Refining a minibinder against a ribbon-helix-helix protein

A methionine flanked by two tyrosines sits at the heart of the binding site, on a strand near the C-terminus of the target, a ribbon-helix-helix domain-containing protein from Bacillales. Every structure and every change in binding described here is computed, not measured.

The target sequence is: MDTKQWVPIRKVRSDKKIRVNPSLNTDTHNKLEQLALSCEMTKTKLAEEILKLSLNSPDIVRYLQTKYNKNPRHKINPVIVDKRVQYMYFD

The starting minibinder, 87 residues long, is: SPNLVLLTVTIDGAKMSRPLDLEVGKEKNVEITEGDVTLILKIRRLAKKEIRAKATVIFPNGTVKPVYDFELKPGVEPEIKITIKNQ

Structure prediction before any mutation:
């Protein structure tokens, strides 16, 4: 029986990622490093996961806006559309 | 986008809006909480210019009521307007 040589499947391009480069104080950086070790991932990967969780949490989004929002034209309401968080905008 | 539906919701004077991407033959399930009020909304696009919607509101005392008092504006960019007043 002949073995047919196969051509490797081309990888599907992933979504383009946009970098964000915050500077962290020592305490925050140490916590990120320690948790990343515990989760067996890089600091960069864990930071990405934390941002995803936080920005998709209605409670966290509301908390941040209550604490920091000064311009009501920029206010958002985190809502659920088909089990995913999306943002609605106020007048 | 050719599939847009503009959703506008006012809860106790707080007006908010968002375009939704809703293809013909599809539906969207939307849950909006503002203050102590939660609006649950199901929107279905029947045709390019035809939208149907069903809405329920949950008040802070746990009362659940259907919403009848909303406005559907059909067209290429349909609009859904819902106003809820907390008693």
């Amino acid at each position: 029986m002949d073995t047919k040589q196969w051509v490797p499947i081309r990888k599907v391009r992933s979504d383009k990622k946009i970098r964000v480069n915050p500077s962290l104080n020592t305490d925050t950086h140490n916590k990120l490093e320690q948790l990343a070790l515990s989760c067996e991932m890089t600091k960069t990967k864990l930071a990405e996961e934390i941002l995803k969780l936080s920005l998709n949490s209605p409670d966290i989004v509301r908390y941040l806006q209550t604490k920091y929002n000064k311009n009501p034209r920029h206010k958002i309401n985190p809502v659920i559309v088909d089990k995913r968080v999306q943002y609605m905008y106020f007048d | 986008s050719p599939n847009l539906v503009l959703l506008t919701v006012t809860i106790d004077g707080a007006k908010m809006s968002r375009p939704l991407d809703l293809e013909v033959g599809k539906e969207k399930n939307v849950e909006i909480t503002e203050g102590d009020v939660t609006l649950i909304l199901k929107i279905r696009r029947l045709a390019k210019k035809e939208i149907r919607a069903k809405a329920t509101v949950i008040f802070p005392n746990g009362t659940v009521k259907p919403v009848y008092d909303f406005e559907l504006k059909p067209g290429v960019e349909p609009e859904i307007k819902i106003t809820i007043k907390n008693q």

The binder's second strand pairs with the target backbone at Tyr89 and Asp91, and its third strand does so at Ile80 and Asp82. Binder residues Leu7, Met16, Arg18 and Ile32 gather around the target's central methionine, Met88. Each step mutates the incumbent, the best design so far. Throughout, the residues named with numbers up to 34 are the binder's, and those with higher numbers are the target's.

The first step is Leu6Thr/Glu34Phe. Leu6, on the first strand, has no lasting contact with the target, while Glu34, on the third, lies against Phe90. The pair is predicted to bind better and becomes the incumbent. Thr6 stays out of the interface, and Phe34 meets Phe90. An aromatic ring probably suits that nonpolar neighbour better than a carboxylate does, although neither mutation is tested alone.

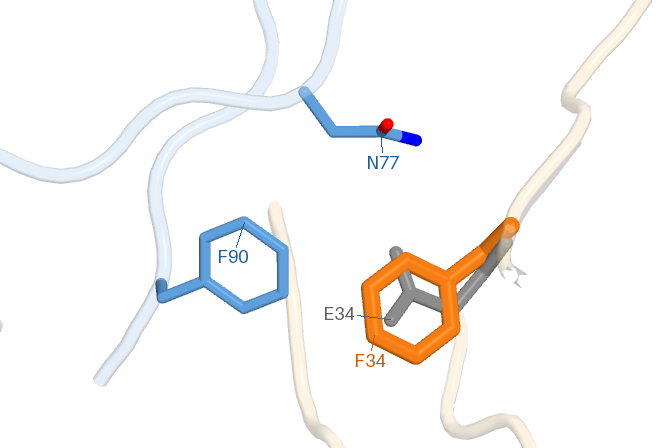
Glu34Phe beside target Asn77 and Phe90, with the old side chain in gray, the new one in orange and target residues in blue. The close-ups each come from a single predicted structure, whose polar contacts are dashed; only those that persist from model to model count as bonds in the text.

Next comes Ser17Trp, at a second-strand position that holds target Tyr89 only through backbone hydrogen bonding. This design is predicted to bind better, so Trp17 is carried forward with Thr6 and Phe34. The backbone pairing remains, and both Trp17 and Arg18 now rest against Tyr89, while Glu31 stops packing against Ile80. The broad indole likely helps by covering aromatic surface that serine cannot reach.

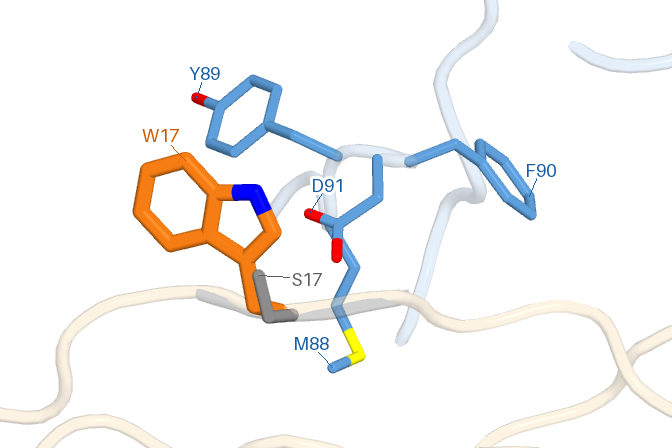
Ser17Trp with target Met88, Tyr89, Phe90 and Asp91.

Glu31Asp shortens a third-strand residue whose backbone pairs with target Ile80. The variant is predicted to bind far worse. It cannot be placed reliably on the target, so there are no new contacts to interpret. One possibility is that aspartate, a poor strand former, unsettles the pairing edge despite keeping the charge.

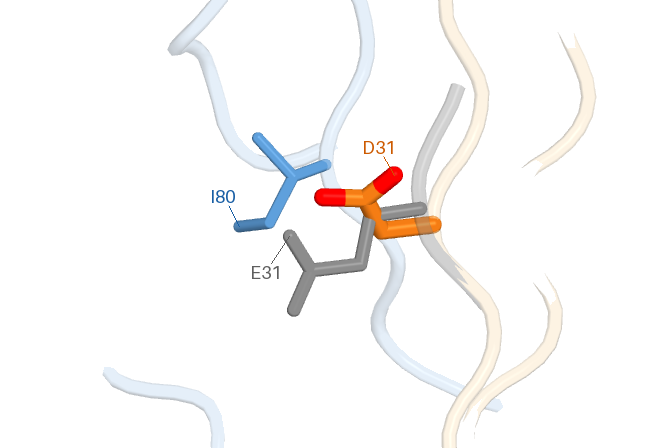
Glu31Asp near target Ile80, with the variant laid onto the incumbent's pose.

Lys15Asn/Trp17Val changes two second-strand residues. Lys15 has backbone pairing and a salt bridge with target Asp91, and Trp17 covers Tyr89. Together the mutations leave a design predicted to bind far worse. Backbone pairing survives, but Asn15 offers Asp91 a hydrogen bond in place of the salt bridge. Val17 leans toward Asp91, and neither it nor Arg18 packs against Tyr89. Either the lost charge or the lost aromatic cover could be responsible.

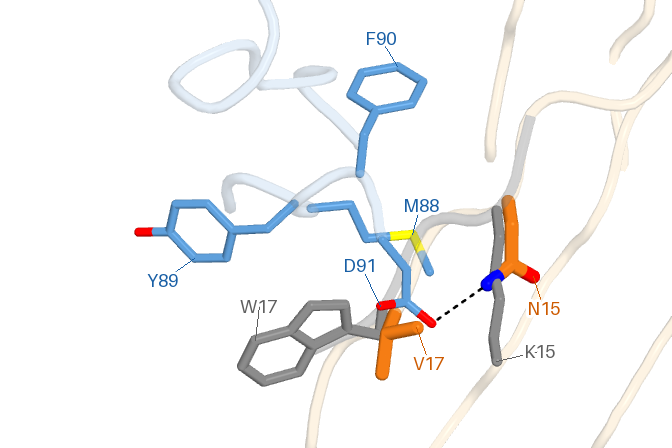
Lys15Asn/Trp17Val with target Met88, Tyr89, Phe90 and Asp91.

Lys15His alters only the lysine that bridges to target Asp91. It is predicted to bind about as well as the incumbent, which stays. His15 keeps the backbone pairing and still touches Asp91 without a salt bridge. That bridge therefore seems dispensable, which casts suspicion on Val17 in the previous step without clearing Asn15.

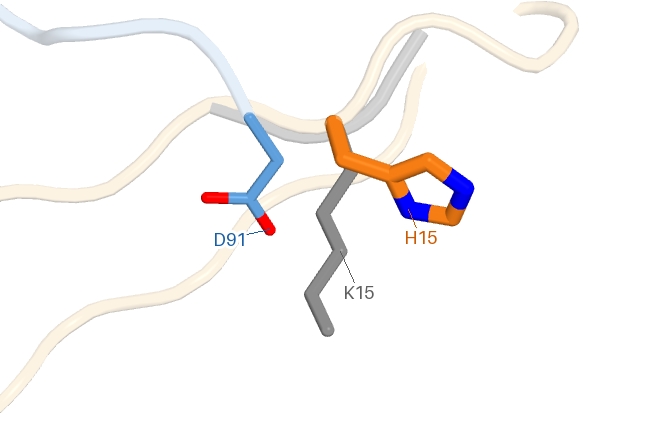
Lys15His beside target Asp91, with the old binder laid onto the new pose.

Trp17Leu swaps the indole lying on target Tyr89 for a smaller aliphatic group. The result is predicted to bind worse. Like valine, leucine keeps the backbone pairing but rests against Asp91, and Arg18 again loses its contact with Tyr89. Glu31 regains its packing against Ile80. Hydrophobic character alone appears insufficient at position 17.

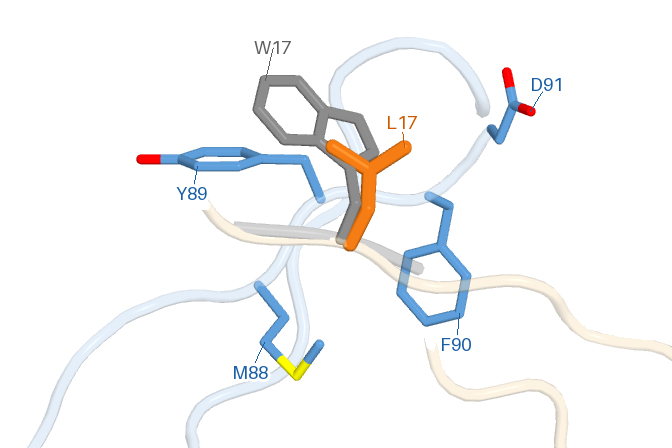
Trp17Leu with target Met88, Tyr89, Phe90 and Asp91.

The next step is Arg18Phe/Phe34Asn. Arg18 hydrogen bonds to target Gln86 and the backbone of Tyr87 while lying along Gln86, Met88 and Tyr89, and Phe34 touches Phe90. This variant is predicted to bind worse. Phe18 settles against Val79, Val81 and Met88 without those hydrogen bonds, and Asn34 only grazes Asn77 and Phe90. The links from Leu7 to Met88 and Thr33 to Arg62 also go, as does the Lys28 salt bridge to Asp82. The cost could come from either mutation or both.

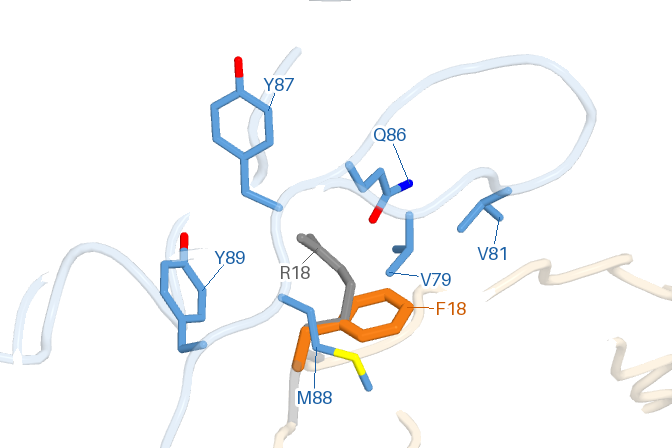
Arg18Phe among target Val79, Val81 and Gln86 to Tyr89, with the old binder laid onto the new pose.

In Leu20Val/Asn29Ser, the second-strand leucine being replaced touches target Val81, and the third-strand asparagine hydrogen bonds through its backbone to Asp82. The double mutant is predicted to bind far worse. Val20 makes no lasting contact, and Ser29 merely brushes Asp82. This end of the interface seems to loosen, a reminder that side-chain changes can disrupt backbone pairing, though the two mutations cannot be separated here.

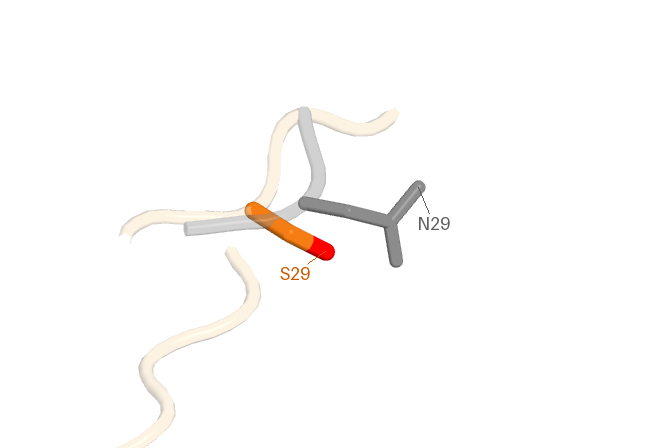
Asn29Ser, with the old binder laid onto the new pose and no target residue near enough to draw.

Met16Leu/Trp17Phe replaces a methionine that reaches target Asn77, Met88 and Phe90, along with the tryptophan on Tyr89. The combination is predicted to bind worse. Leu16 retains Met88 and Phe90 but loses Asn77. Phe17 touches Tyr89, Phe90 and Asp91, and Arg18 trades its packing against Tyr89 for a hydrogen bond. Leucine's shorter reach or the smaller ring may be the cause, and touching more neighbours evidently guarantees nothing.

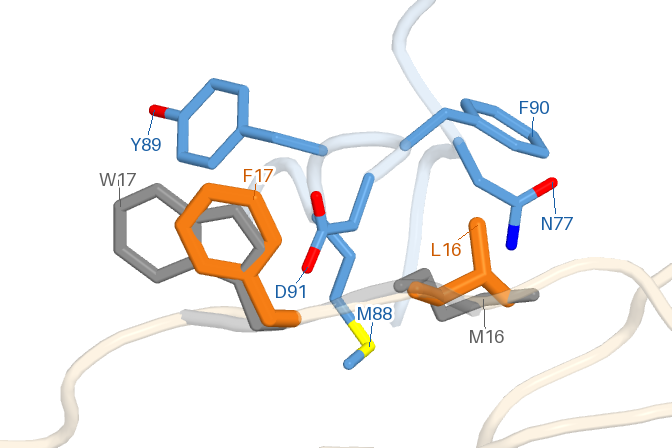
Met16Leu/Trp17Phe with target Asn77 and Met88 to Asp91.

Phe34Tyr adds a hydroxyl to the ring that meets target Phe90. Predicted binding is essentially unchanged, and the incumbent remains. Tyr34 lies against Phe90 too, suggesting that the ring is what counts and the hydroxyl is simply tolerated.

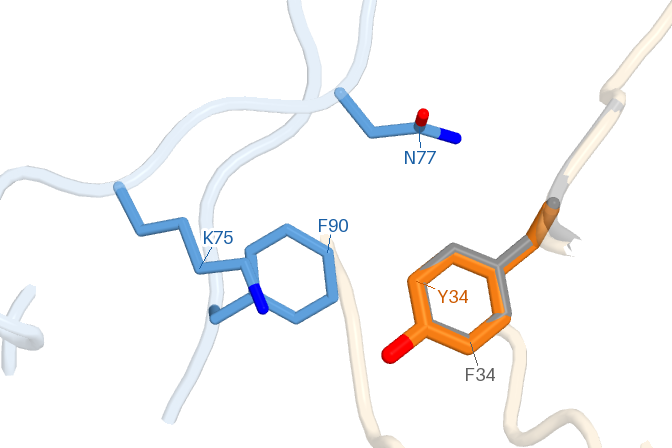
Phe34Tyr near target Lys75, Asn77 and Phe90, with the old binder laid onto the new pose.

Thr33Tyr enlarges a third-strand residue whose backbone hydrogen bonds to target Arg62 and Asn77. With tyrosine there, the design is predicted to bind worse. The ring presses against Arg62 and Ile80, and Glu31 also packs against Ile80, but the hydrogen bonds from position 33 vanish. Leu20 parts from Val81 and Phe34 from Phe90. Making room for the ring probably shifts the binder away from more useful contacts.

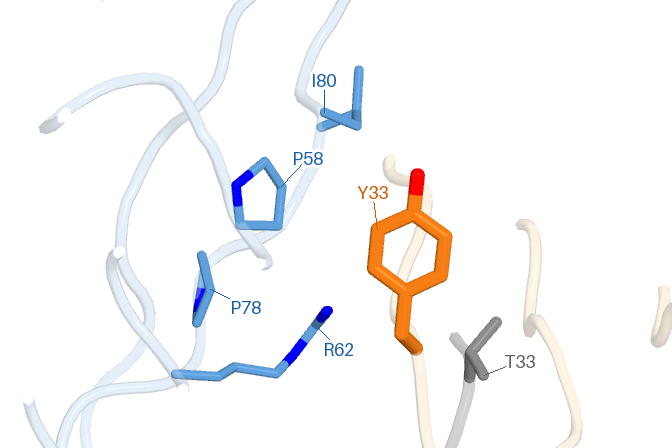
Thr33Tyr with target Pro58, Arg62, Pro78 and Ile80.

Lys15Met/Arg18Met removes two positive charges, one paired with target Asp91 and the other hydrogen bonded to Gln86 and Tyr87. The variant is predicted to bind about equally well and is not adopted. Met15 keeps its backbone pairing and packing with Asp91, while Met18 lies against Val79, Val81, Gln86 and Met88. Leu7 loses Met88 and Leu20 loses Val81. New nonpolar contact at position 18 may offset what is given up.

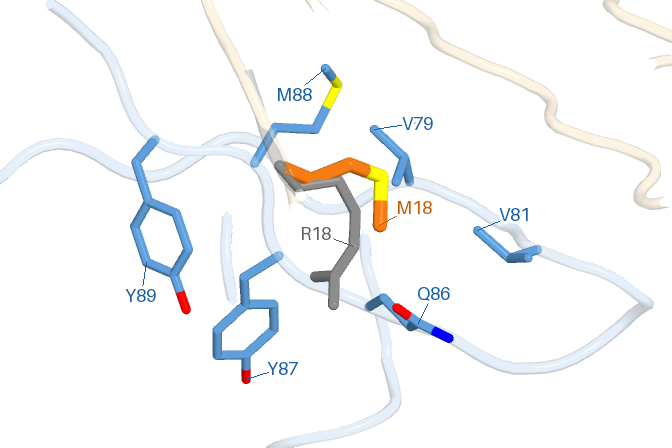
Arg18Met among target Val79, Val81 and Gln86 to Tyr89.

Arg18His/Glu27Arg changes the same arginine, which spans target Gln86 to Tyr89, and a third-strand glutamate that scarcely reaches Asp82. This pair is predicted to bind far worse. Yet His18 preserves the hydrogen bonds to Gln86 and Tyr87 and the contact with Met88, and Arg27 remains peripheral. Position 18 loses Tyr89 and Leu7 loses Met88, but both also happen in the previous step, so the contacts do not explain the large drop.

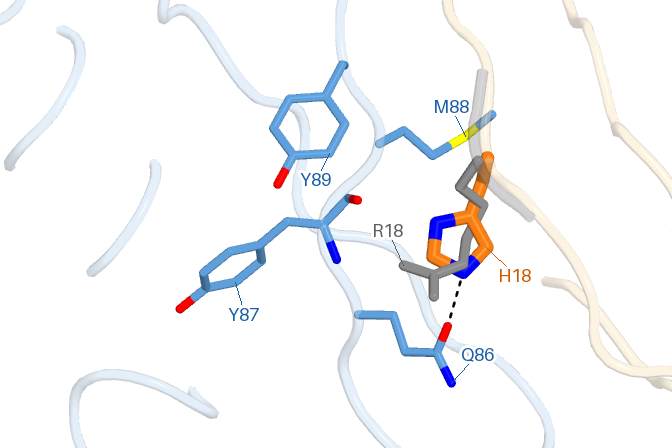
Arg18His with target Gln86, Tyr87, Met88 and Tyr89.

Ile32Val trims a third-strand side chain that sits against target Val79 and Met88. The predicted binding holds level, leaving the incumbent in place. Val32 reaches the same partners, so the smaller branched residue apparently fills this spot adequately.

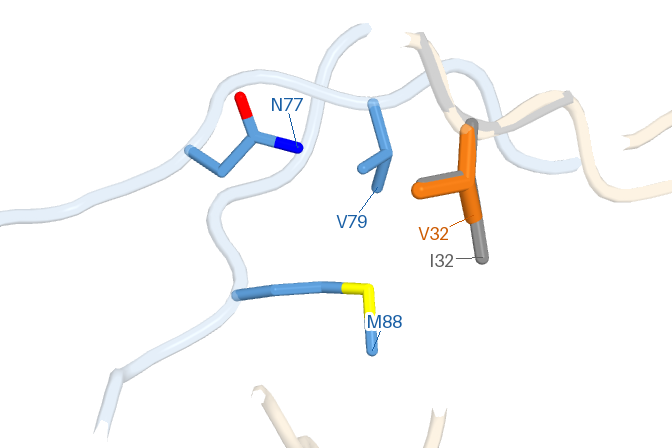
Ile32Val beside target Asn77, Val79 and Met88.

Lys28Tyr/Asn29His alters two neighbours of target Asp82, which forms a salt bridge with Lys28 and hydrogen bonds with the backbone of Asn29. The design is predicted to bind much as before and is not kept. Tyr28 rests against Asp82, His29 maintains the backbone bonds, and Glu31 packs against Ile80. Either the salt bridge contributes little or the new packing makes up for it.

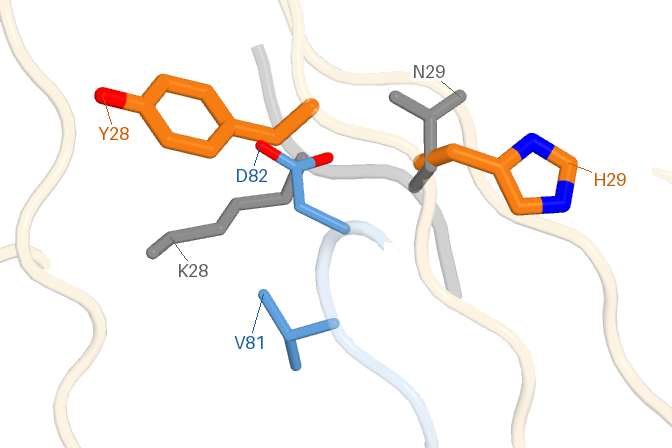
Lys28Tyr/Asn29His with target Val81 and Asp82.

Asn29Arg puts a long, positive side chain where the backbone pairs with target Asp82. No real difference in binding is predicted, and the incumbent stands. Arg29 keeps the backbone bonds without forming a salt bridge, and Glu31 again packs against Ile80. Position 29 seems to accept varied side chains provided the pairing survives, which it does not in the variant containing serine.

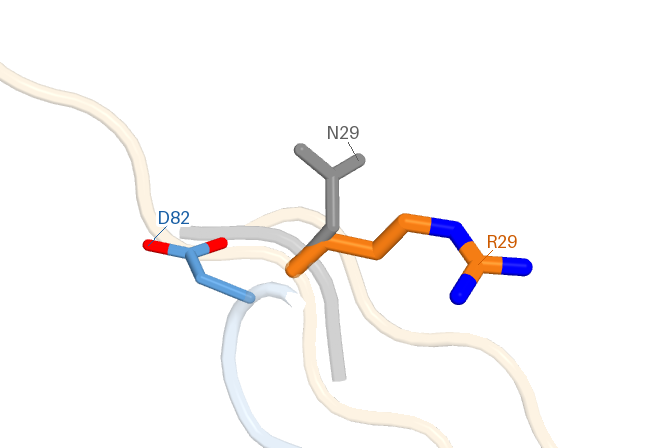
Asn29Arg beside target Asp82.

Lys28Glu reverses the charge of the residue bridging to target Asp82. The mutant is predicted to bind worse. Glu31 gains packing against Ile80, but Glu28 now places one carboxylate close to another. Since neutral tyrosine is tolerated here alongside His29, repulsion from Asp82 is a likelier cause than the missing salt bridge alone.

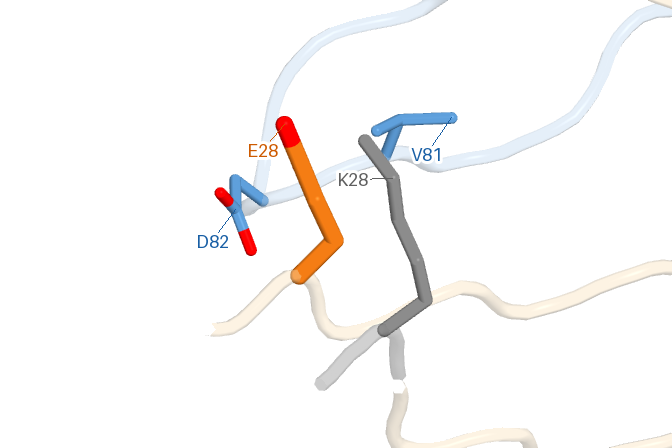
Lys28Glu with target Val81 and Asp82.

The best design overall is the incumbent from the second step, Leu6Thr/Ser17Trp/Glu34Phe. It is predicted to bind far better than the starting design, and its interface is modelled with confidence.

Its sequence is: SPNLVTLTVTIDGAKMWRPLDLEVGKEKNVEITFGDVTLILKIRRLAKKEIRAKATVIFPNGTVKPVYDFELKPGVEPEIKITIKNQ

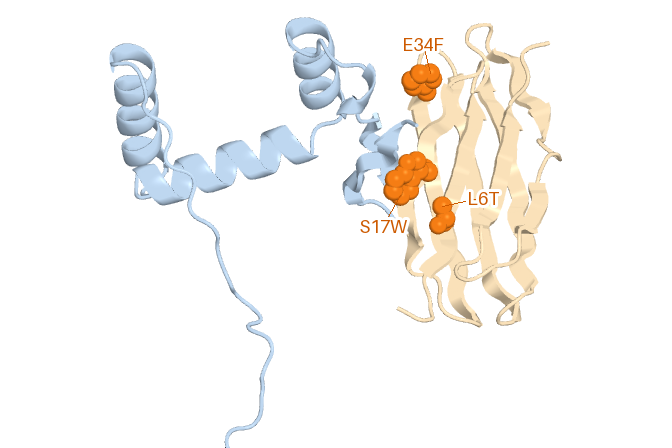
The final complex, with the target in pale blue, the binder in pale orange and the side chains from Leu6Thr/Ser17Trp/Glu34Phe as orange spheres.

For this target, the predictions favor a binder that pairs along two strand edges: binder positions 15 and 17 with target Asp91 and Tyr89, and positions 29 and 31 with Asp82 and Ile80. Between those edges, the nonpolar binder residues Leu7, Val9, Met16, Leu20, Val30 and Ile32 cover target Val79, Val81 and Met88, with valine serving equally at 32. Tryptophan is the favored residue at 17, against Tyr89, and either phenylalanine or tyrosine suits 34, against Phe90. Position 18 fares best in designs with a long, flexible arginine or methionine, while the salt bridges at 15 and 28 appear replaceable.

The predictions argue against a smaller aliphatic residue at 17, a negative charge at 28, aspartate in place of glutamate at 31, a bulky ring in place of threonine at 33, and shortening 20 and 29 together. What they favor is aromatic cover for target Tyr89 and Phe90, added with the backbone pairing left intact.